The target is a type II secretion system protein GspE N-terminal domain-containing protein from Planctomycetota.

Target sequence: MGVRLGELMVHKGLLSEDERNAILEAQLESGRPFGLLAEQMFGVSPRDVEQIWAEQFAELAEKIDPCTSSAAPEALACIERRQAWQFRTVPMRFEGSELVIATDAASLPRAMRFVGWRIARPCRFVLADPDALSMALQTYYPMAGLDSRTLAELTRDVSR

Starting binder: SEAVREYFESFLDYFEAAVSDALKVLKTSKDGEERRKAAERLRSLQEFFKREYGQLRRLLERS

This is the structural model for those sequences.
């Protein structure tokens, strides 16, 4: 019934514990989904609710260590270096017609949007530790003289 | 796998209720701005569902 969704929303500061309890009470009366009640009762934005759904998905998603797996050149070629850094995505390999793409949990919602409009083939995300992903990005899409934080800040203005 | 199914069911419940609410506005409201916001909400929900359902289905197939 959305117990984990409410816990994540409080953790992220979108709701107070008292607000979560009020939503749970309203849910018992109406049977309506937790996320929708959060929007209607306390003004949580639909975008924020979608973010929390993505975080729940990330808890369940397949995990990878991209530093111990070699990425295939044909997979890497599916996106540009700037896109890889901007969206924190490393295409690792094809499994049949499906492109397997590494990202991290924080980047997943933005990566899903990017892949959805940019890549016309079936894709599957697998999640890496943020530090391991940064090392993989530097390995496969090197940006000499820059760390991943600095590069992300430099490219953020371009993408907006 | 049980956690994945529960997540999937909760996701569908949210999506269906949000769509139903927006459709109700389009069917009953005479306020142009309210109708415009509902139409935009439906478009946004469609994109959200397309993104999440595809990835979730792939997760279910592998679990």
């Amino acid at each position: 019934m959305g117990v984990r969704l409410g816990e994540l929303m409080v953790h992220k500061g979108l709701l107070s514990e008292d607000e979560r309890n009020a939503i749970l009470e309203a849910q018992l009366e109406s049977g309506r989904p937790f996320g929708l009640l959060a929007e209607q009762m306390f003004g949580v934005s639909p975008r924020d609710v979608e973010q929390i759904w993505a975080e729940q998905f990330a808890e369940l998603a397949e995990k990878i260590d991209p530093c111990t797996s070699s990425a295939a050149p044909e997979a890497l070629a599916c996106i540009e270096r700037r896109q890889a850094w901007q969206f924190r995505t490393v295409p690792m390999r094809f499994e049949g017609s499906e492109l397997v793409i590494a990202t991290d949990a924080a980047s997943l919602p933005r990566a899903m949007r990017f892949v959805g409009w940019r890549i016309a083939r079936p894709c599957r995300f697998v999640l890496a530790d943020p530090d391991a992903l940064s090392m993989a990005l530097q390995t496969y899409y090197p940006m000499a003289g820059l760390d991943s934080r600095t590069l992300a800040e430099l490219t953020r203005d371009v993408s907006r | 796998s049980e956690a994945v199914r529960e997540y999937f069911e909760s996701f569908l419940d949210y999506f269906e209720a949000a769509v139903s609410d927006a459709l109700k506005v389009l069917k009953t409201s005479k306020d142009g701005e309210e109708r415009r916001k509902a139409a935009e909400r439906l478009r946004s929900l469609q994109e959200f569902f397309k993104r999440e359902y595809g990835q979730l289905r792939r997760l279910l197939e592998r679990s």

All structures and binding changes here come from computational prediction, and none is measured.

Candidate 1 makes D21P, R41A, Q55L and R62Q in the starting binder, the initial baseline. D21 in helix 1 forms a salt bridge with target R32 and a hydrogen bond with Q40. In helix 2, R41 pairs with target E39, Q55 hydrogen-bonds to the backbone of target C123 and F125, and R62 pairs with target E62 and E95. For this binder, the set is predicted to hinder binding severely, and it is dropped. No reliable placement emerges. Removing so many polar links while putting proline into a helix is a plausible cause, though no substitution is isolated.

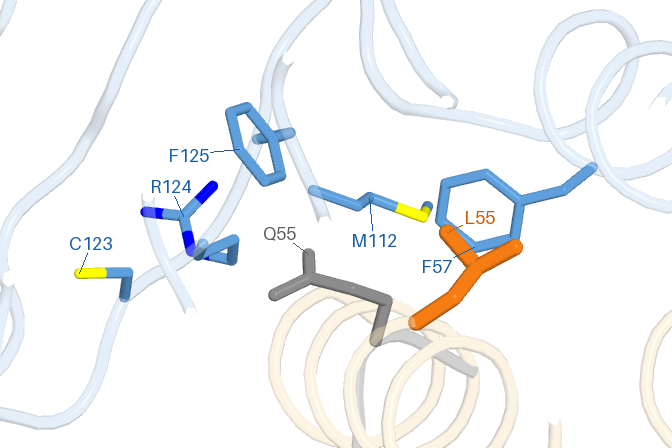
Q55L overlaid on the baseline's pose near target F57, M112, C123 and F125, with the old side chain gray, the new one orange and target residues blue. Each close-up shows one of several predicted models, with close polar atoms joined by dashes; only those that persist from model to model count as bonds in the text.

Candidate 2 carries D13V, D21Q and R62E. D13 only grazes target P33, while D21 and R62 hold salt bridges. Once these are in the sequence, predicted affinity is far lower, and the baseline stays. The binding mode becomes uncertain. Glutamine lacks the charge to pair with target R32, and the new glutamate would face target E62 and E95, so poorer charge matching may contribute.

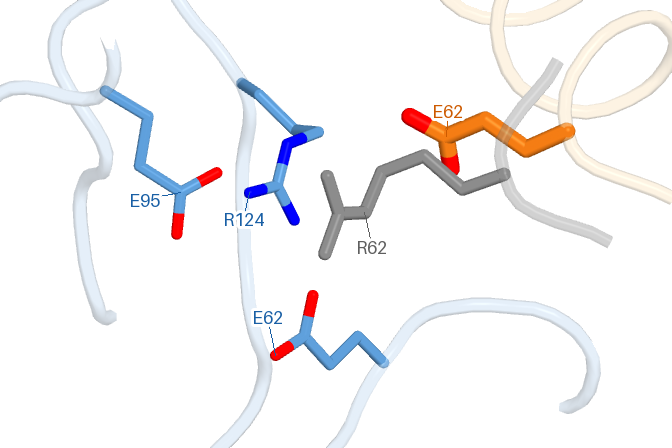
R62E with target E62, E95 and R124.

Candidate 3 is L59F, in helix 2, where the leucine rests against target F57, L60 and A61. Carrying L59F, the binder is expected to attach less firmly, so leucine stays. The variant has no dependable pose. Both residues are hydrophobic, which suggests that the larger, rigid ring is the wrong shape for this spot.

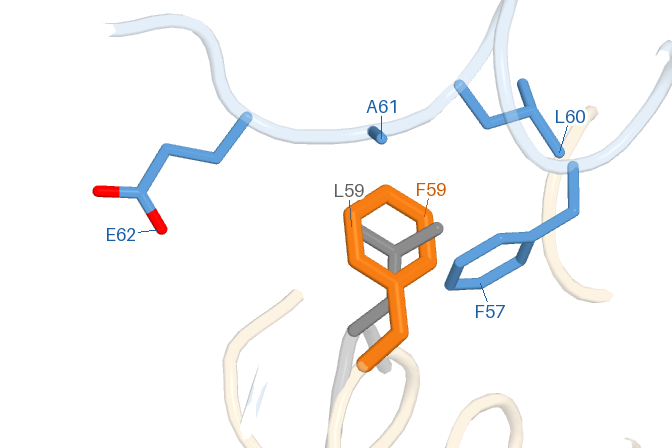
L59F with target F57, L60, A61 and E62.

Candidate 4 is E52L. This helix 2 glutamate makes only glancing contact with target W53, A54, F57 and M112. In the prediction, the variant seems to bind far more strongly than the baseline, and it takes over that role. L52 nestles against target W53, F57 and M112. Nearby, binder E47, F48 and R51 gain contact with target R113, M112 and G116 respectively, although Q55 loses M112 and L59 loses F57. Leucine probably fills a greasy patch where a carboxylate would be costly to bury.

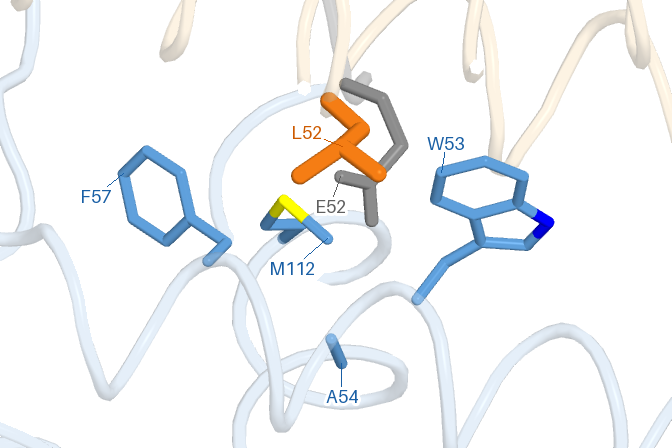
E52L with target W53, A54, F57 and M112.

Candidate 5 is R58L. This helix 2 arginine forms a salt bridge with target E98, hydrogen-bonds to the C123 backbone and lies against C123 and R124. For this binder, R58L is computed to be binding-neutral, and it is not kept. Leucine retains only the R124 contact, and binder E47 loses target R113. The polar links may be worth little, or nonpolar contact with the stem of R124 may compensate.

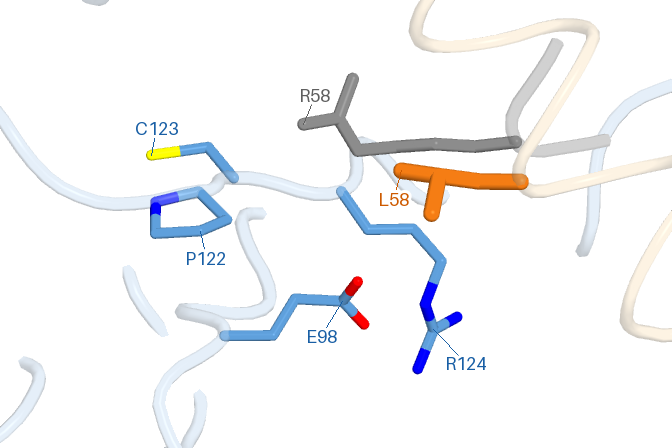
R58L with target E98, P122, C123 and R124.

Candidate 6 is D13F, at the helix 1 aspartate that brushes target P33. With D13F in the sequence, predicted affinity is essentially unchanged, so the baseline stands. The ring lies against target R32 and P33. Added contact with this loop apparently brings little, perhaps because it sits at the rim of the interface.

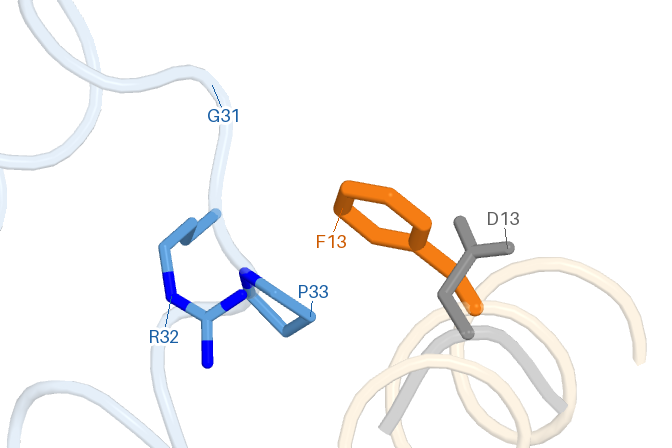
D13F with target G31, R32 and P33.

Candidate 7 combines F48Y, F49Y and L59A in helix 2. F48 touches target E50, P109 and M112, F49 touches E50 and W53, and L59 touches L60 and A61. Carrying these, the binder is expected to attach less firmly, and they are set aside. Both tyrosines hydrogen-bond to the target backbone at E50, and binder S44 and E47 gain polar links to target R113. However, A59 has no lasting contact, and binder R41 loses target P46. Lost hydrophobic contact or the cost of burying hydroxyls could outweigh the new bonds.

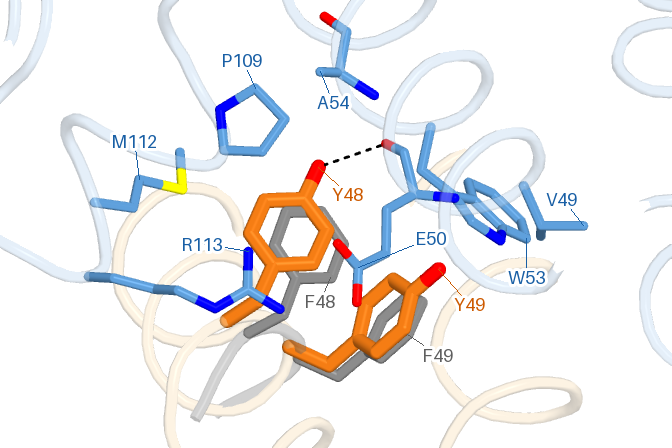
F48Y and F49Y with target E50, W53, A54, P109, M112 and R113.

Candidate 8 is D21T, replacing the aspartate that links to target R32 and Q40. This variant appears in the prediction to bind less strongly than the baseline, so D21 stays. Threonine only skims target R32, L36 and Q40. Binder E47 and F48 also lose target R113 and M112, while L59 regains F57. As a lone substitution, it supports the inference that the aspartate's salt bridge and hydrogen bond matter.

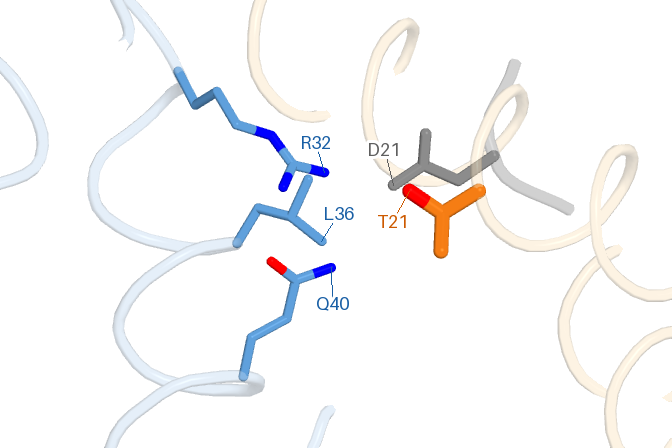
D21T with target R32, L36 and Q40.

Candidate 9 brings Y7W, F11L, R41L and E47H. In helix 1, Y7 hydrogen-bonds to the target W53 backbone and touches W53, Q56, F57 and L60, while F11 leans on W53. R41 pairs with target E39, and E47 touches target R113. For this binder, the group is predicted to hinder binding greatly, and it is discarded. The binder cannot be placed with confidence. Crowding by tryptophan and loss of the R41 salt bridge are possible causes that this candidate cannot separate.

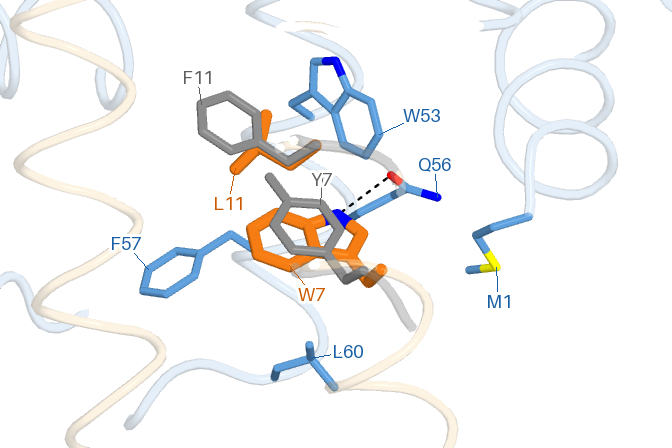
Y7W and F11L with target M1, W53, Q56, F57 and L60.

Candidate 10 has Y7F, F11L and Q55S. Y7 and F11 both meet target W53, and Q55 touches target F57 and F125 while bonding to the backbone of C123 and F125. Once these are in place, computed affinity is lower, and the baseline holds. F7 and L11 keep the same neighbors, but the position 7 hydrogen bond is gone. S55 keeps the F125 bond and loses the one to C123. Binder R58 also loses its C123 bond and R62 its bridge to target E95, although binder R57 gains one to E98. A looser hold on the target's strands may contribute.

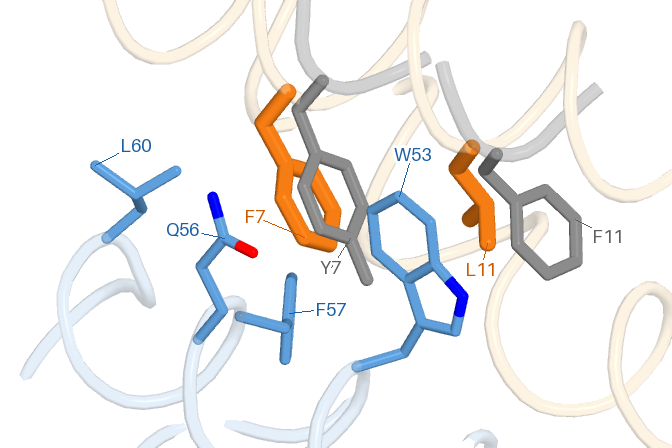
Y7F and F11L with target W53, Q56, F57 and L60.

Candidate 11 introduces A17V, R41E, F48M and R51I. A17 touches target P33, R41 pairs with E39, F48 meets E50, P109 and M112, and R51 lies along M112 and G116. With these substitutions, the binder is expected to attach less firmly, and none is kept. V17 adds target L36, M48 meets E50 and W53, and I51 meets M112 and F125. E41 loses the salt bridge and sits near the like-charged target E50. Binder Y14, D21 and Q55 lose hydrogen bonds to target E39, Q40 and C123. The charge reversal is a reasonable suspect, though it is not tested alone.

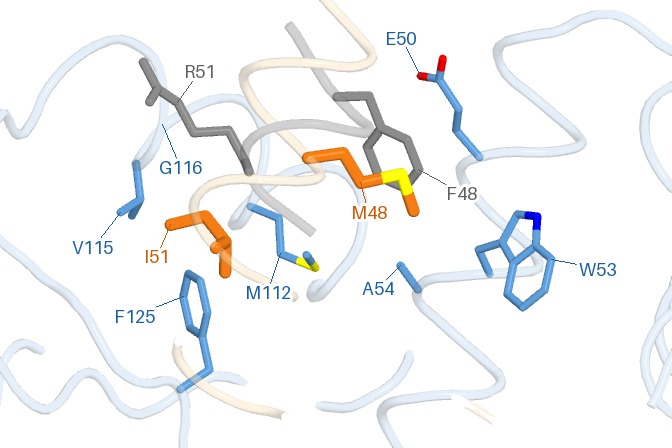
F48M and R51I with target E50, W53, M112, G116 and F125.

Candidate 12 makes A3P, Y7L and S10D in helix 1. A3 grazes target L60, Y7 spans W53, Q56, F57 and L60, and S10 touches W53. By prediction, the variant seems to bind more strongly than the baseline, and it becomes the new one. P3 still just reaches target L60, and L7 keeps W53, Q56 and L60 without the hydrogen bond. D10 hydrogen-bonds to the backbone of target M1 and G2. Binder E47 gains a salt bridge with target R113, and L59 regains F57. The aspartate may usefully secure the start of the target chain, but the credit belongs to the group.

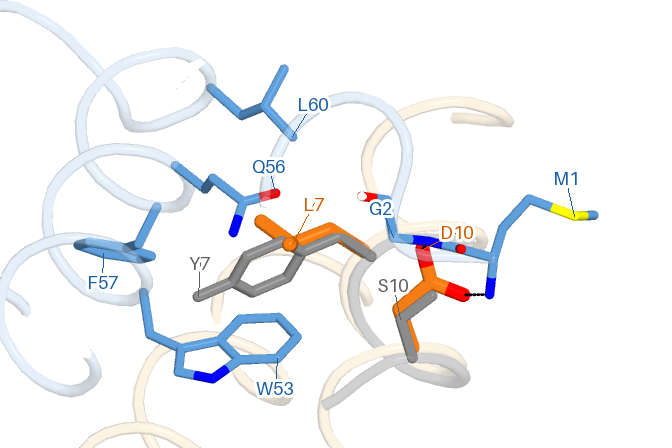
Y7L and S10D with target M1, G2, W53, Q56, F57 and L60.

Candidate 13 tries R58L on this baseline, where the arginine still links to target E98 and the C123 backbone. For this binder, the substitution is again predicted to be binding-neutral, and it is not adopted. L58 rests on target R124, and binder D10 loses its bond to M1. The repeat suggests that this arginine's polar contacts are dispensable.

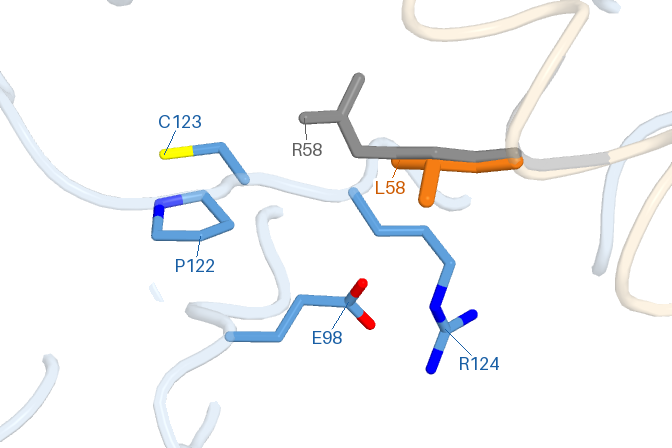
R58L with target E98, P122, C123 and R124.

Candidate 14 combines R41G, L52G, Q55R and R62F. R41 and R62 pair with target glutamates, L52 covers target W53, F57 and M112, and Q55 bonds to the backbone of target C123 and F125. Once all are in the sequence, predicted affinity is much lower, and the baseline remains. No trustworthy pose results. The set removes salt bridges and the hydrophobic L52 side chain, and the glycines probably destabilize helix 2.

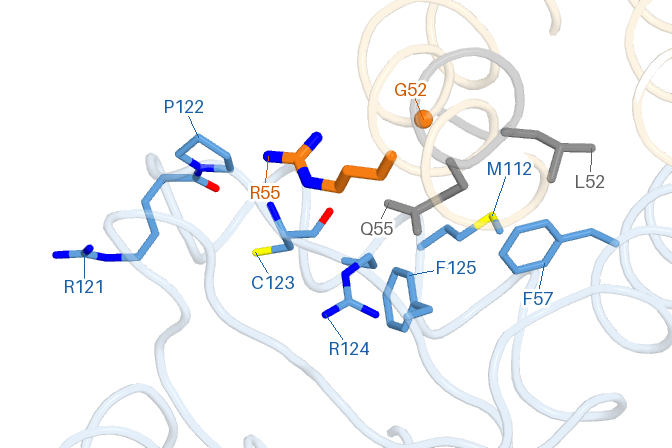
Q55R and L52G overlaid on the baseline's pose near target F57, M112, C123, R124 and F125.

Candidate 15 carries F8R, E9D, V19M and R58L. The three helix 1 residues have no persistent target contact, while R58 links to target E98 and C123. So substituted, the binder is expected to attach more firmly, and it becomes the baseline. R8, D9 and M19 also stay clear of the target, and L58 lies against target R124. Binder L7 gains target F57, while D10 and Y14 lose nonpolar contact with M1 and P33. R58L alone has been neutral, so the helix 1 substitutions may act indirectly, but the contacts do not explain the gain.

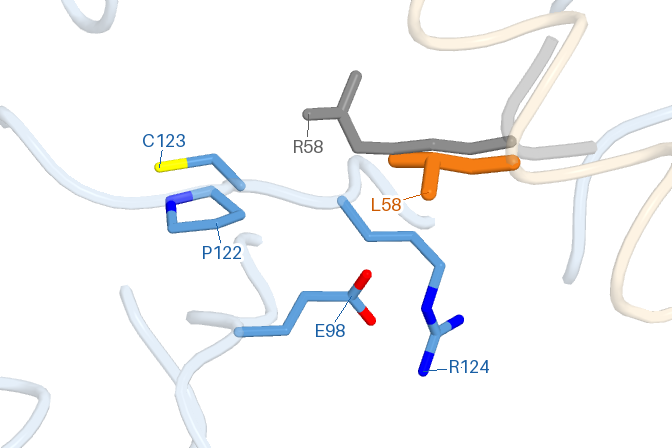
R58L with target E98, P122, C123 and R124.

Candidate 16 is E16K, at a helix 1 position with no lasting target contact. The variant looks, in the prediction, to bind about as strongly as the baseline, which is retained. K16 finds no partner either, and binder D10 loses its bond to target M1. Charge probably matters little this far from the target.

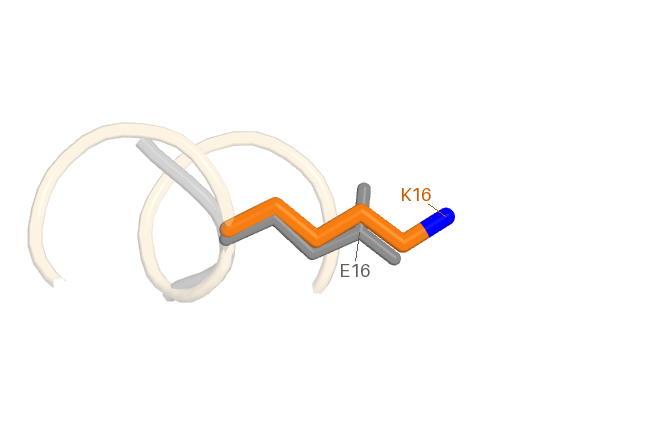
E16K, with no target residue near enough to draw.

Candidate 17 has Y14L, R51Y and Q55N. Y14 sits among target G35, L36, V49 and W53 and hydrogen-bonds to E39. R51 touches target M112 and G116, and Q55 touches F57 and F125 alongside its backbone bonds. For this binder, the trio is predicted to hinder binding sharply, and it is dropped. L14 touches target P33, G35 and L36 but loses V49, W53 and the E39 bond. Y51 adds target V115, C123 and F125, while N55 keeps the backbone bonds without the nonpolar contacts. The shorter side chains at 14 and 55 may leave gaps that Y51 cannot offset.

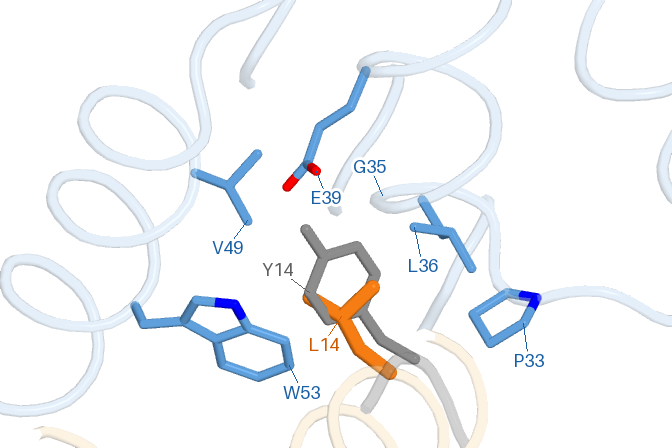
Y14L with target P33, G35, L36, E39, V49 and W53.

The best design overall is candidate 15, which carries A3P, Y7L, F8R, E9D, S10D, V19M, E52L and R58L. It is predicted to bind far better than the starting binder, with a confidently modelled interface.

Final binder: SEPVRELRDDFLDYFEAAMSDALKVLKTSKDGEERRKAAERLRSLQEFFKRLYGQLRLLLERS

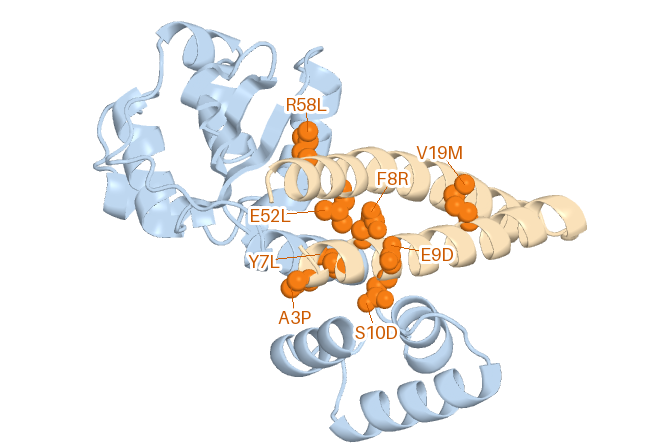
The final complex, with the target pale blue, the binder pale orange and side chains that differ from the start as orange spheres.

The predictions favor a binder that covers target W53, F57, L60 and M112 with well-fitted hydrophobic side chains. Leucine at binder position 52 is the clearest single gain, and leucine suits 59 better than phenylalanine does. Binder L7, F11, Y14 and F48 complete this surface, though none is tested alone.

Around it, the predictions favor matched polar partners, most directly binder D21 against target R32 and Q40. The best design also keeps binder R41 and Y14 against target E39, R62 against target E62 and E95, Q55 against the backbone of C123 and F125, and D10 against the backbone of M1. Evidence for these comes only from grouped substitutions. Binder positions 13, 16 and 58 tolerate the alternatives tried.

The predictions argue against a charge at binder position 52, a bulky ring at 59 and loss of the aspartate at 21. More tentatively, they disfavor acids at 41 or 62, shorter side chains at 14 and 55, and proline or glycine in the middle of a helix.